A minibinder for an Actinomycetes AIG2-like protein

Our target is a gamma-glutamylcyclotransferase AIG2-like domain-containing protein from Actinomycetes: MSELLFSYGTLRQSGVQQALFGRAVPTVADVLPGYRVDVVVITDPEVIAQSGSDRHPILRRGADGDAVDGACLELTPDELAAADAYEVDDYVRVAVTLGSGRNAWVYVAGEDAA

Our starting design is a minibinder of 72 residues: SQEEHRRAMAAFIEALDEVKARHGGRVRRNAKDMERMREIVYAKMRAKGLTSPEAYANAERILDVMFGVPPH

Here is the predicted structure of the unmutated complex.
């Protein structure tokens, strides 16, 4: 049984996929309507060195015309559990309908789950 | 191999669940919690016989991503 997960961030990176899933996961481009991505730019060199990025995306609900570009990953149940562990307690999975019409999971901050 | 990675990731998830159960269900993304998790993960891997250099490299890769890379 496989699950579809929409990623707008680091789950698309091969290094992250290798670490969490032990494999490169094929991605299929898609769009999440009604949301927008804010970007927090990190300037602390130690945080950048640890994270490997000076840009931290945050998914936020937006206006009807807003949309977020991303990609879908098809994951096994065990792989989805690994993704949940990666997201820790700060984020929740919600079901969404993507611009293609596909139903997928996406991680949102708790304030946007309501 | 993917099989070795799957076993290492399963051990990691078990360690994470154990830490959460013992410490109020919370693990934070900081160096102190990362070092604590590393010790528990390595102990569980040793108990499962996952002691090859590749197994330890996989565990370090998982830890670096889990604690060093912003999620999503």
């Amino acid at each position: 049984m496989s699950e579809l997960l929409f990623s707008y961030g680091t789950l698309r990176q091969s290094g992250v996929q290798q670490a969490l899933f032990g494999r490169a996961v094929p991605t299929v481009a898609d769009v999440l309507p009604g949301y927008r991505v804010d970007v927090v730019v990190i300037t602390d060199p130690e945080v950048i060195a640890q994270s490997g990025s000076d840009r931290h995306p945050i998914l936020r609900r937006g206006a009807d015309g807003d949309a977020v570009d991303g990609a879908c990953l098809e994951l096994t149940p065990d792989e989805l559990a690994a993704a949940d562990a990666y997201e820790v307690d700060d984020y929740v999975r919600v079901a969404v309908t993507l611009g293609s019409g596909r139903n997928a999971w996406v991680y949102v901050a708790g304030e946007d789950a309501a | 191999s993917q099989e070795e990675h799957r076993r290492a990731m399963a051990a990691f998830i078990e360690a994470l669940d154990e830490v959460k159960a013992r410490h109020g269900g919370r693990v934070r993304r900081n160096a102190k919690d990362m070092e604590r998790m590393r010790e528990i993960v390595y102990a569980k891997m040793r108990a499962k016989g996952l002691t090859s250099p590749e197994a330890y490299a996989n565990a370090e890769r998982i830890l670096d991503v889990m604690f060093g890379v912003p999620p999503h």

Let's look at the site. The target offers a largely hydrophobic surface around A19, L20, A82, A85 and Y86, bordered by the acidic E87, D89 and D90. The binder lays its first and third helices against this surface, while its C-terminal tail reaches toward target Y8, T10, H56 and Y91.

All structures and binding effects here are predicted from modelled interfaces, not measured. Each round is compared with the parent sequence, the best design so far, and its replacements carry forward only if it scores above that parent.

1. We begin with G68A+V69I. Binder G68, at the end of helix 3, brushes target Q50 and S51, and V69 in the tail rests on target T10. Predicted affinity is about unchanged, so the parent stays. Neither new residue holds a steady contact, which suggests that the added carbon finds nothing useful to cover.

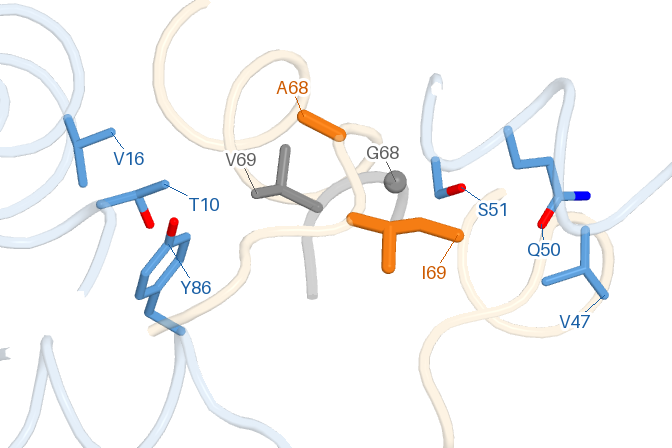
V69I and G68A near target T10, Q50 and S51, with old side chains gray, new ones orange and target residues blue. Here and below, any dashes link polar atoms that lie close in one sampled model; the text counts only contacts that most of the models share.

2. Next comes R61M+I62D+H72V. In helix 3, R61 leans on target A19 and I62 grazes it. The terminal H72 hydrogen-bonds with target S7, Y8, G9 and E87 and lies against Y91. Predicted affinity falls, and the binder cannot be placed reliably. Losing the histidine's polar ring could matter, as could putting a charge at 62, but we cannot separate them.

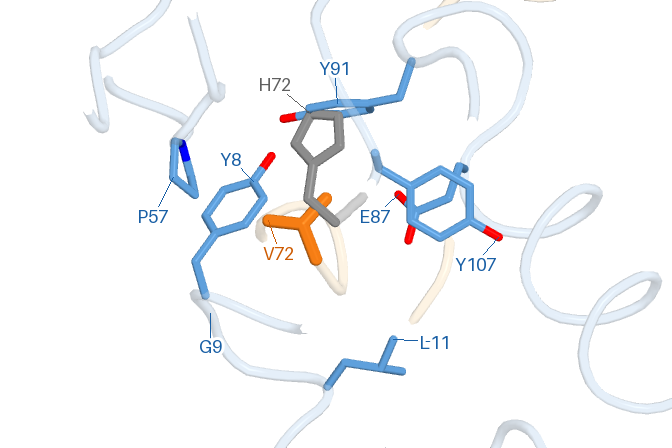
H72V among target Y8, G9, E87 and Y91.

3. Now take K20R+F67L. K20, in helix 1, forms a salt bridge with target D89, while F67 in helix 3 just reaches target Q50. The variant scores level with the parent. Arginine keeps the bridge and leucine the glancing contact, so both replacements seem to preserve the existing chemistry.

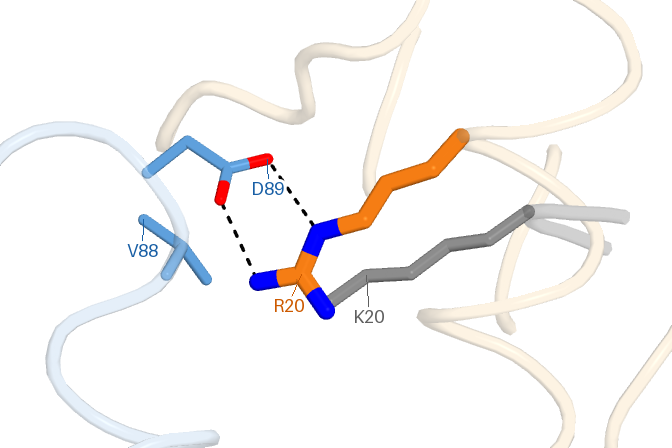
K20R beside target V88 and D89.

4. I13V+F67N shortens a helix 1 side chain that sits on target A81 and puts an amide in place of the ring near target Q50. The predicted effect is negative, with no dependable binding arrangement. Both replacements remove hydrophobic bulk, which might weaken either the interface or the binder's own core.

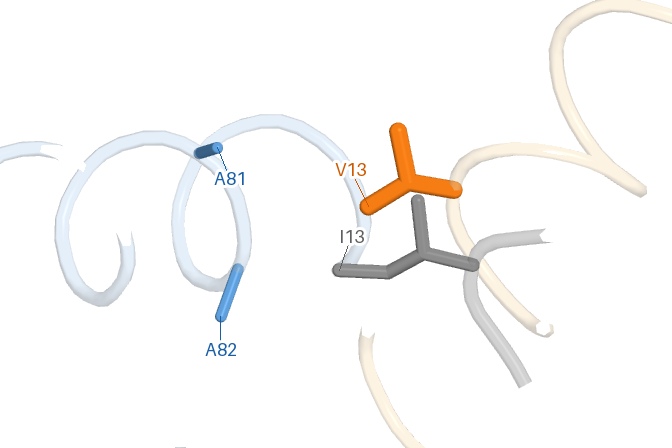
I13V beside target A81 and A82.

5. R29Y changes a loop arginine that hydrogen-bonds to the backbone of target Y86. The calculation is essentially indifferent. The tyrosine settles against target Q50 instead. In the tail, V69 gains contacts with target V16 and Y86, while P70 and P71 lose their packing against target H56 and Y91. Gains and losses may simply cancel.

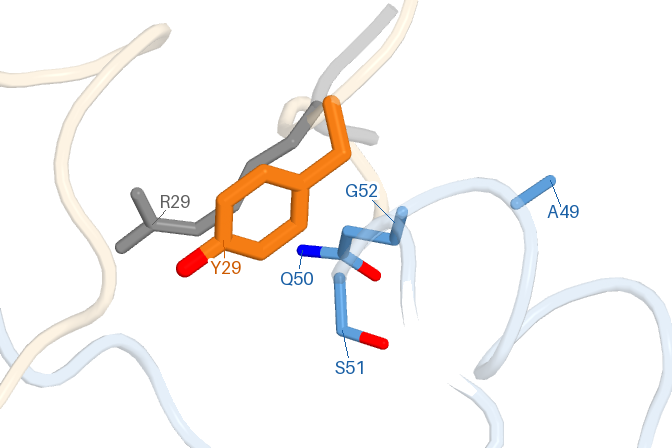
R29Y near target Q50 and S51, with the old binder laid onto the new pose.

6. In M9W+M66I, we replace two methionines: M9 of helix 1 lies against target L20 and A82, and M66 of helix 3 against target A85 and Y86. Predicted affinity falls sharply, and no trustworthy complex emerges. A bulky indole or a branched isoleucine may fit poorly where a flexible chain did; either could be responsible.

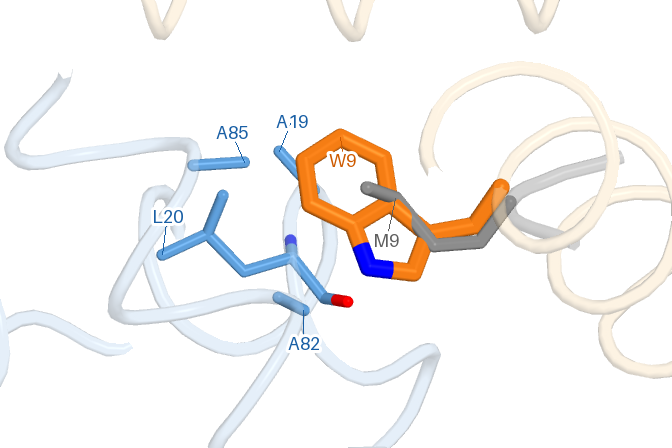
M9W among target A19, L20, A82 and A85.

7. Q2E+I62L alters two marginal contacts, binder Q2 with target G22 and R23, and binder I62 with target A19. This pair scores below the parent. Its placement on the target is uncertain, and such light original contacts do not explain the loss.

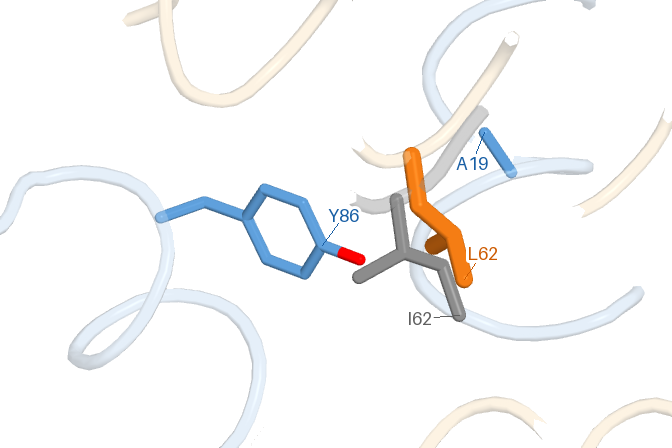
I62L near target A19 and Y86.

8. Back in the tail, we try P70L. This proline touches target H56, and its backbone hydrogen-bonds to target T10 and Y86. Predicted affinity holds steady. Leucine retains those interactions, and the backbone of binder A31 gains a hydrogen bond to target Q50. The proline ring itself appears dispensable.

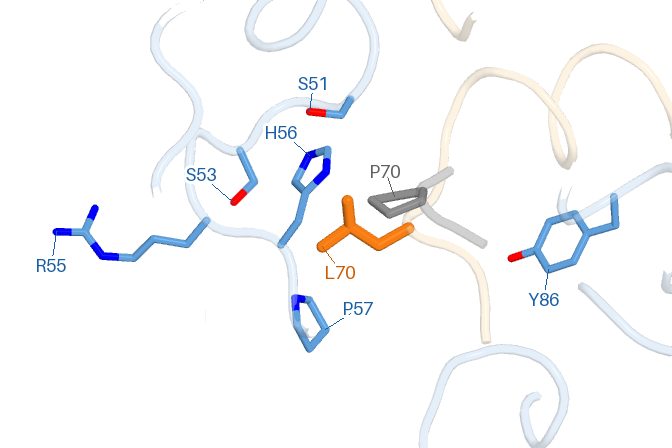
P70L near target S51, H56 and Y86.

9. L16Y+P70Y revisits that proline and also replaces L16, which meets target A85 from helix 1. The predicted effect is neutral. Binder Y16 keeps A85, reaches target V88 and hydrogen-bonds to D89; binder Y70 keeps target T10 and H56 but loses the bond to Y86. Notice that a wider reach need not improve a prediction. Our parent is still the starting design.

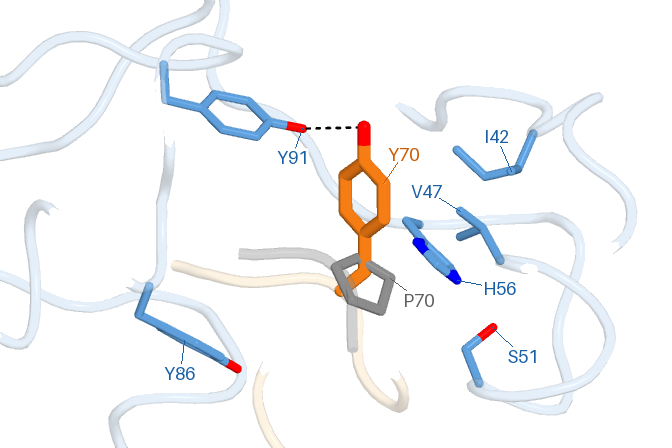
P70Y near target S51, H56, Y86 and Y91.

10. K20R+P53E pairs the replacement facing target D89 with one in helix 3, where P53 has no lasting target contact. Predicted affinity rises, and this becomes the parent sequence. R20 now lies along D89 as well as bridging to it, binder R28 reaches target D90, and E53 stays off the interface. Since K20R also appears in the neutral round 3, we cannot credit arginine alone.

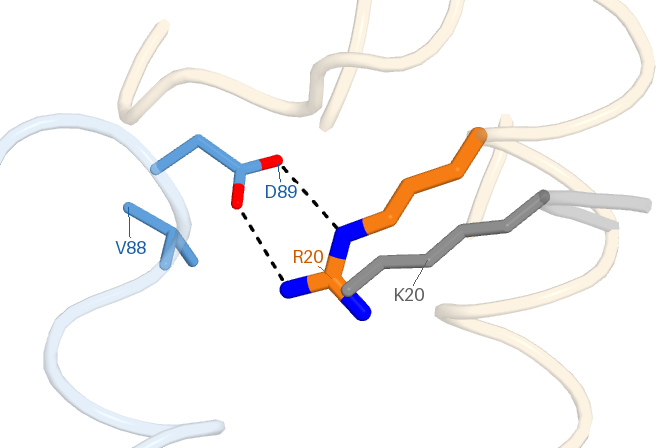
K20R with target V88 and D89.

11. E4L changes a residue early in helix 1 that makes no regular contact with the target. The calculation favors it, so L4 joins R20 and E53 in the parent. Leucine does not engage the target either, although binder M66 shifts from target V88 to Y86. The benefit is presumably indirect, perhaps through the helix; the contacts do not settle it.

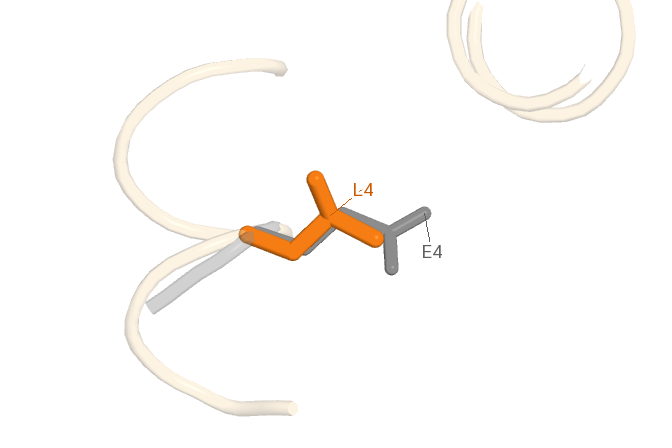
E4L, with no target residue close enough to be drawn.

12. Consider E3A+R20K+N30V. Binder R20 pairs with target D89, while E3 in helix 1 and N30 in the loop have no steady partners. Predicted affinity is lower, and we keep the parent. K20 retains the salt bridge without arginine's extra packing, A3 stays clear, and V30 skims target D44 and V47. The lost packing might contribute, but so might either other replacement.

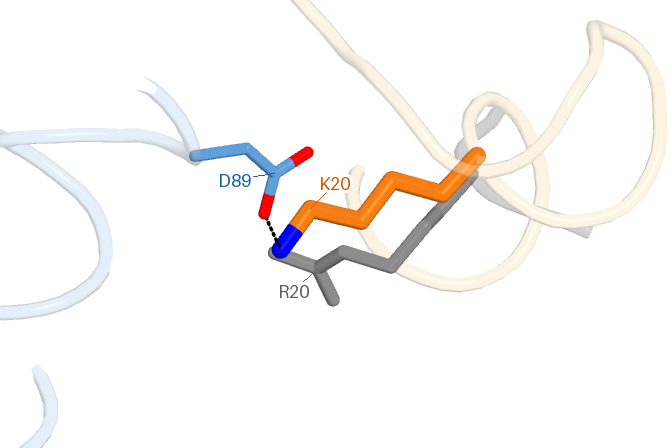
R20K opposite target D89.

13. R20K+E53P+M66H restores the starting residues at 20, facing target D89, and at 53, off the interface, and replaces the methionine resting on target Y86. The predicted effect is positive, giving us a new parent sequence. K20 keeps its bridge, while H66 only grazes target A85 and Y86. Elsewhere, binder H5 hydrogen-bonds to the backbone of target A19, binder R29 bridges to target D90, and binder R61 reaches target Q18, though some other contacts go. Histidine may let the binder seat differently, but it is not tested alone.

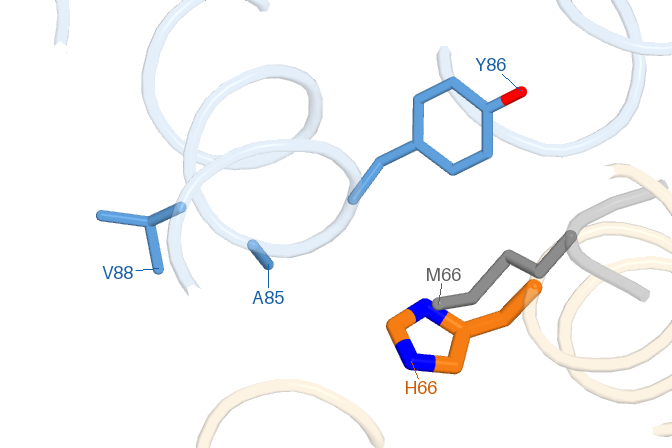
M66H beside target A85, Y86 and V88.

14. G68I puts a branched side chain at the end of helix 3, where glycine lightly touches target Q50. The variant scores far below the parent. I68 meets target S51, but binder V69 loses target T10 and V16, and binder H5 loses target L20. Alanine is tolerated here in round 1, on an earlier parent, so the larger bulk is a plausible cause.

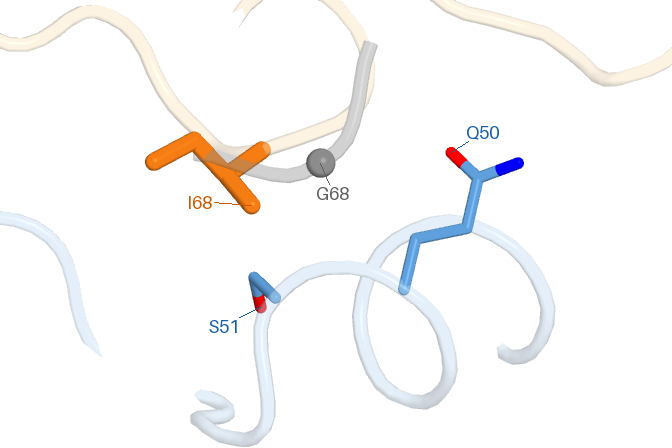
G68I beside target Q50 and S51.

15. We turn to A31Y+R61L+I62L. A31 in helix 2 has no stable target contact; R61 lies against target Q18 and A19, and I62 just reaches A19. Predicted affinity is much lower, and the binding mode is unresolved. Every variant changing 61 or 62 has fared poorly, hinting that this stretch helps position helix 3, although neither residue changes alone.

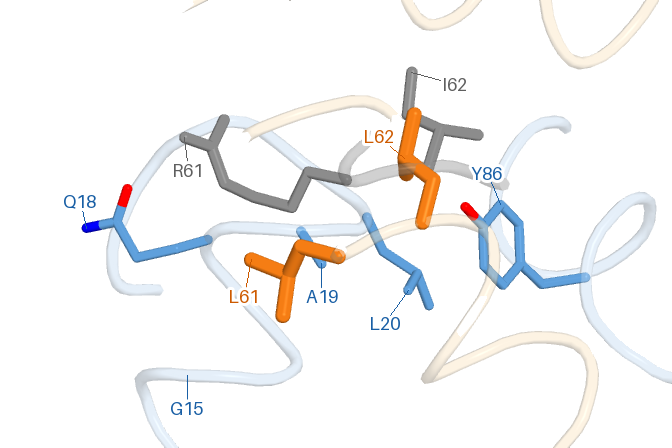
I62L and R61L near target Q18, A19 and Y86.

16. Q2M replaces the glutamine near the start of helix 1 that skirts target F21, G22 and R23. It is strongly disfavored by the calculation. M2 only brushes G22. Farther away, contacts rearrange: binder R61 loses target Q18 and binder P71 loses its hydrogen bond to target Y91, while others form. The small local change does not explain so large an effect.

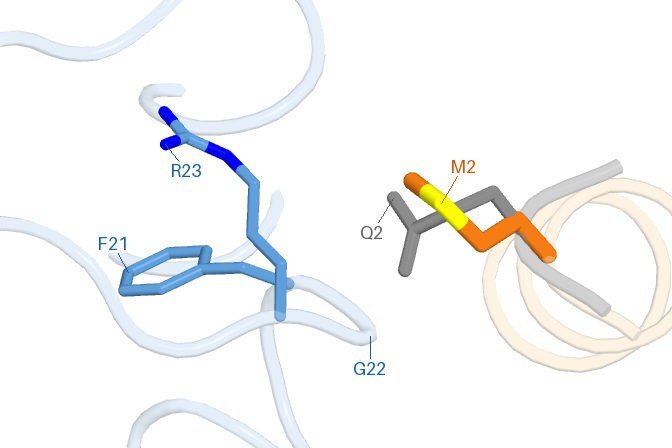
Q2M beside target F21, G22 and R23.

17. With P71L we change a tail proline that nestles against target Y86, E87 and Y91, its backbone hydrogen-bonded to target H56 and Y91. Predicted affinity drops steeply. Leucine reaches target L11 and L20, and its backbone bonds to E87 instead, while binder V69 leaves target T10 and V16. Proline's restricted backbone probably holds the tail in a shape that suits this site.

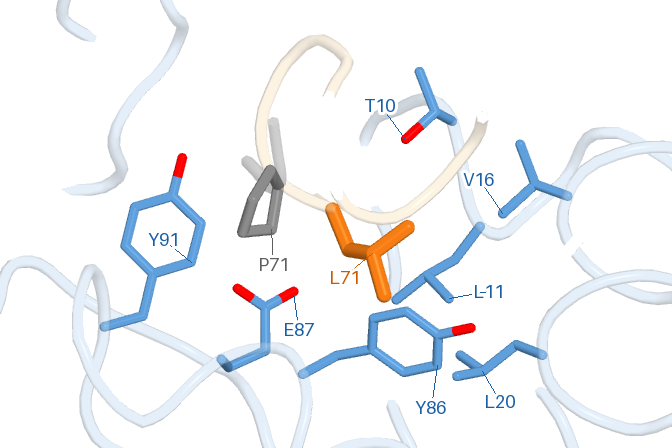
P71L among target L11, L20, Y86, E87 and Y91.

18. V69A+P71A replaces the same proline along with V69, which touches target T10 and V16 and hydrogen-bonds through its backbone to target Y86. The predicted effect is strongly negative, and the binder finds no reliable position. Two methyl groups probably supply too little surface and too little rigidity, though we cannot apportion the loss.

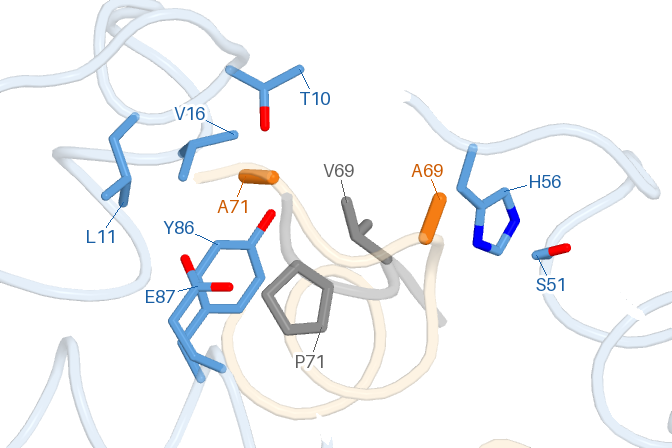
P71A and V69A near target T10, V16, H56 and Y86.

19. Now we try L16V+R26Q+R28K. Binder L16 sits on target A85; in the loop, R26 grazes target D89 and R28 forms a salt bridge with target D44. This scores far below the parent. The binder shifts: its V16 makes only faint contact, Q26 lies against target D89, and K28 meets target D90 instead of D44. Both reduced helix packing and the lost bridge could contribute.

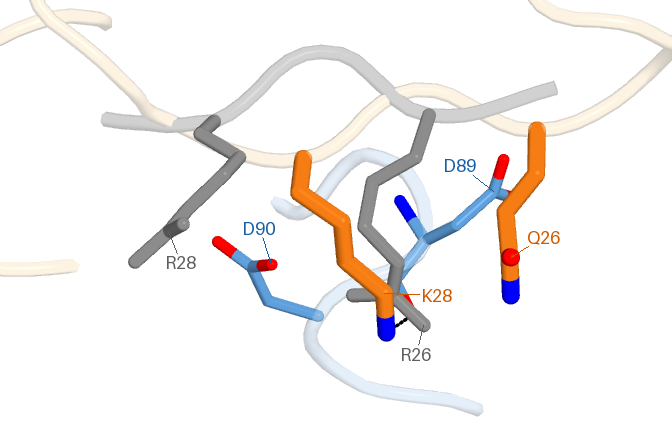
R28K and R26Q near target D89 and D90, with the old binder laid onto the new pose.

The best design overall is the one from round 13. It differs from the start by E4L+M66H, and its predicted affinity is far higher.

Here is its sequence: SQELHRRAMAAFIEALDEVKARHGGRVRRNAKDMERMREIVYAKMRAKGLTSPEAYANAERILDVHFGVPPH

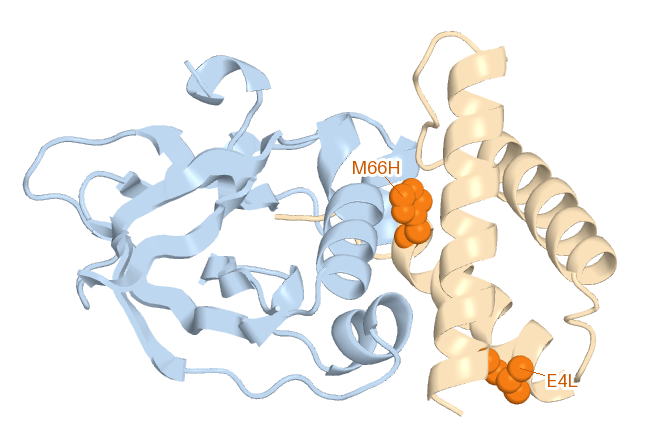
The whole final complex, with the target pale blue, the binder pale orange, and the side chains changed by E4L+M66H as orange spheres.

So what does this target want from a binder? The predictions favor helices that cover its hydrophobic surface with moderately sized side chains: binder M9 on target L20 and A82, binder L16 on target A85, and binder V65 on target V16 and A19. Binder H5 adds a ring that hydrogen-bonds to the target backbone, and binder R61 lays its long chain against target Q18 and A19. Around the edge, the favored design meets acid with base, pairing binder K20, R28 and R29 with target D89, D44 and D90, respectively. Either lysine or arginine can make the bridge at 20.

Toward the C terminus, the predictions favor a small residue at 68, a branched hydrophobic one at 69 and proline at 71, with H72 lying against target Y8, G9, T10, H56 and P57. Binder position 70 is more forgiving, at least in the starting design. Leucine at 4 and histidine at 66 belong to the best combination, though neither is a major contact.

The predictions disfavor isoleucine at 68, leucine at 71 and methionine at 2, each tested alone. Combined replacements also advise caution with a large ring at 9, shorter side chains at 13 and 16, and changes at 28, 61, 62 or 72.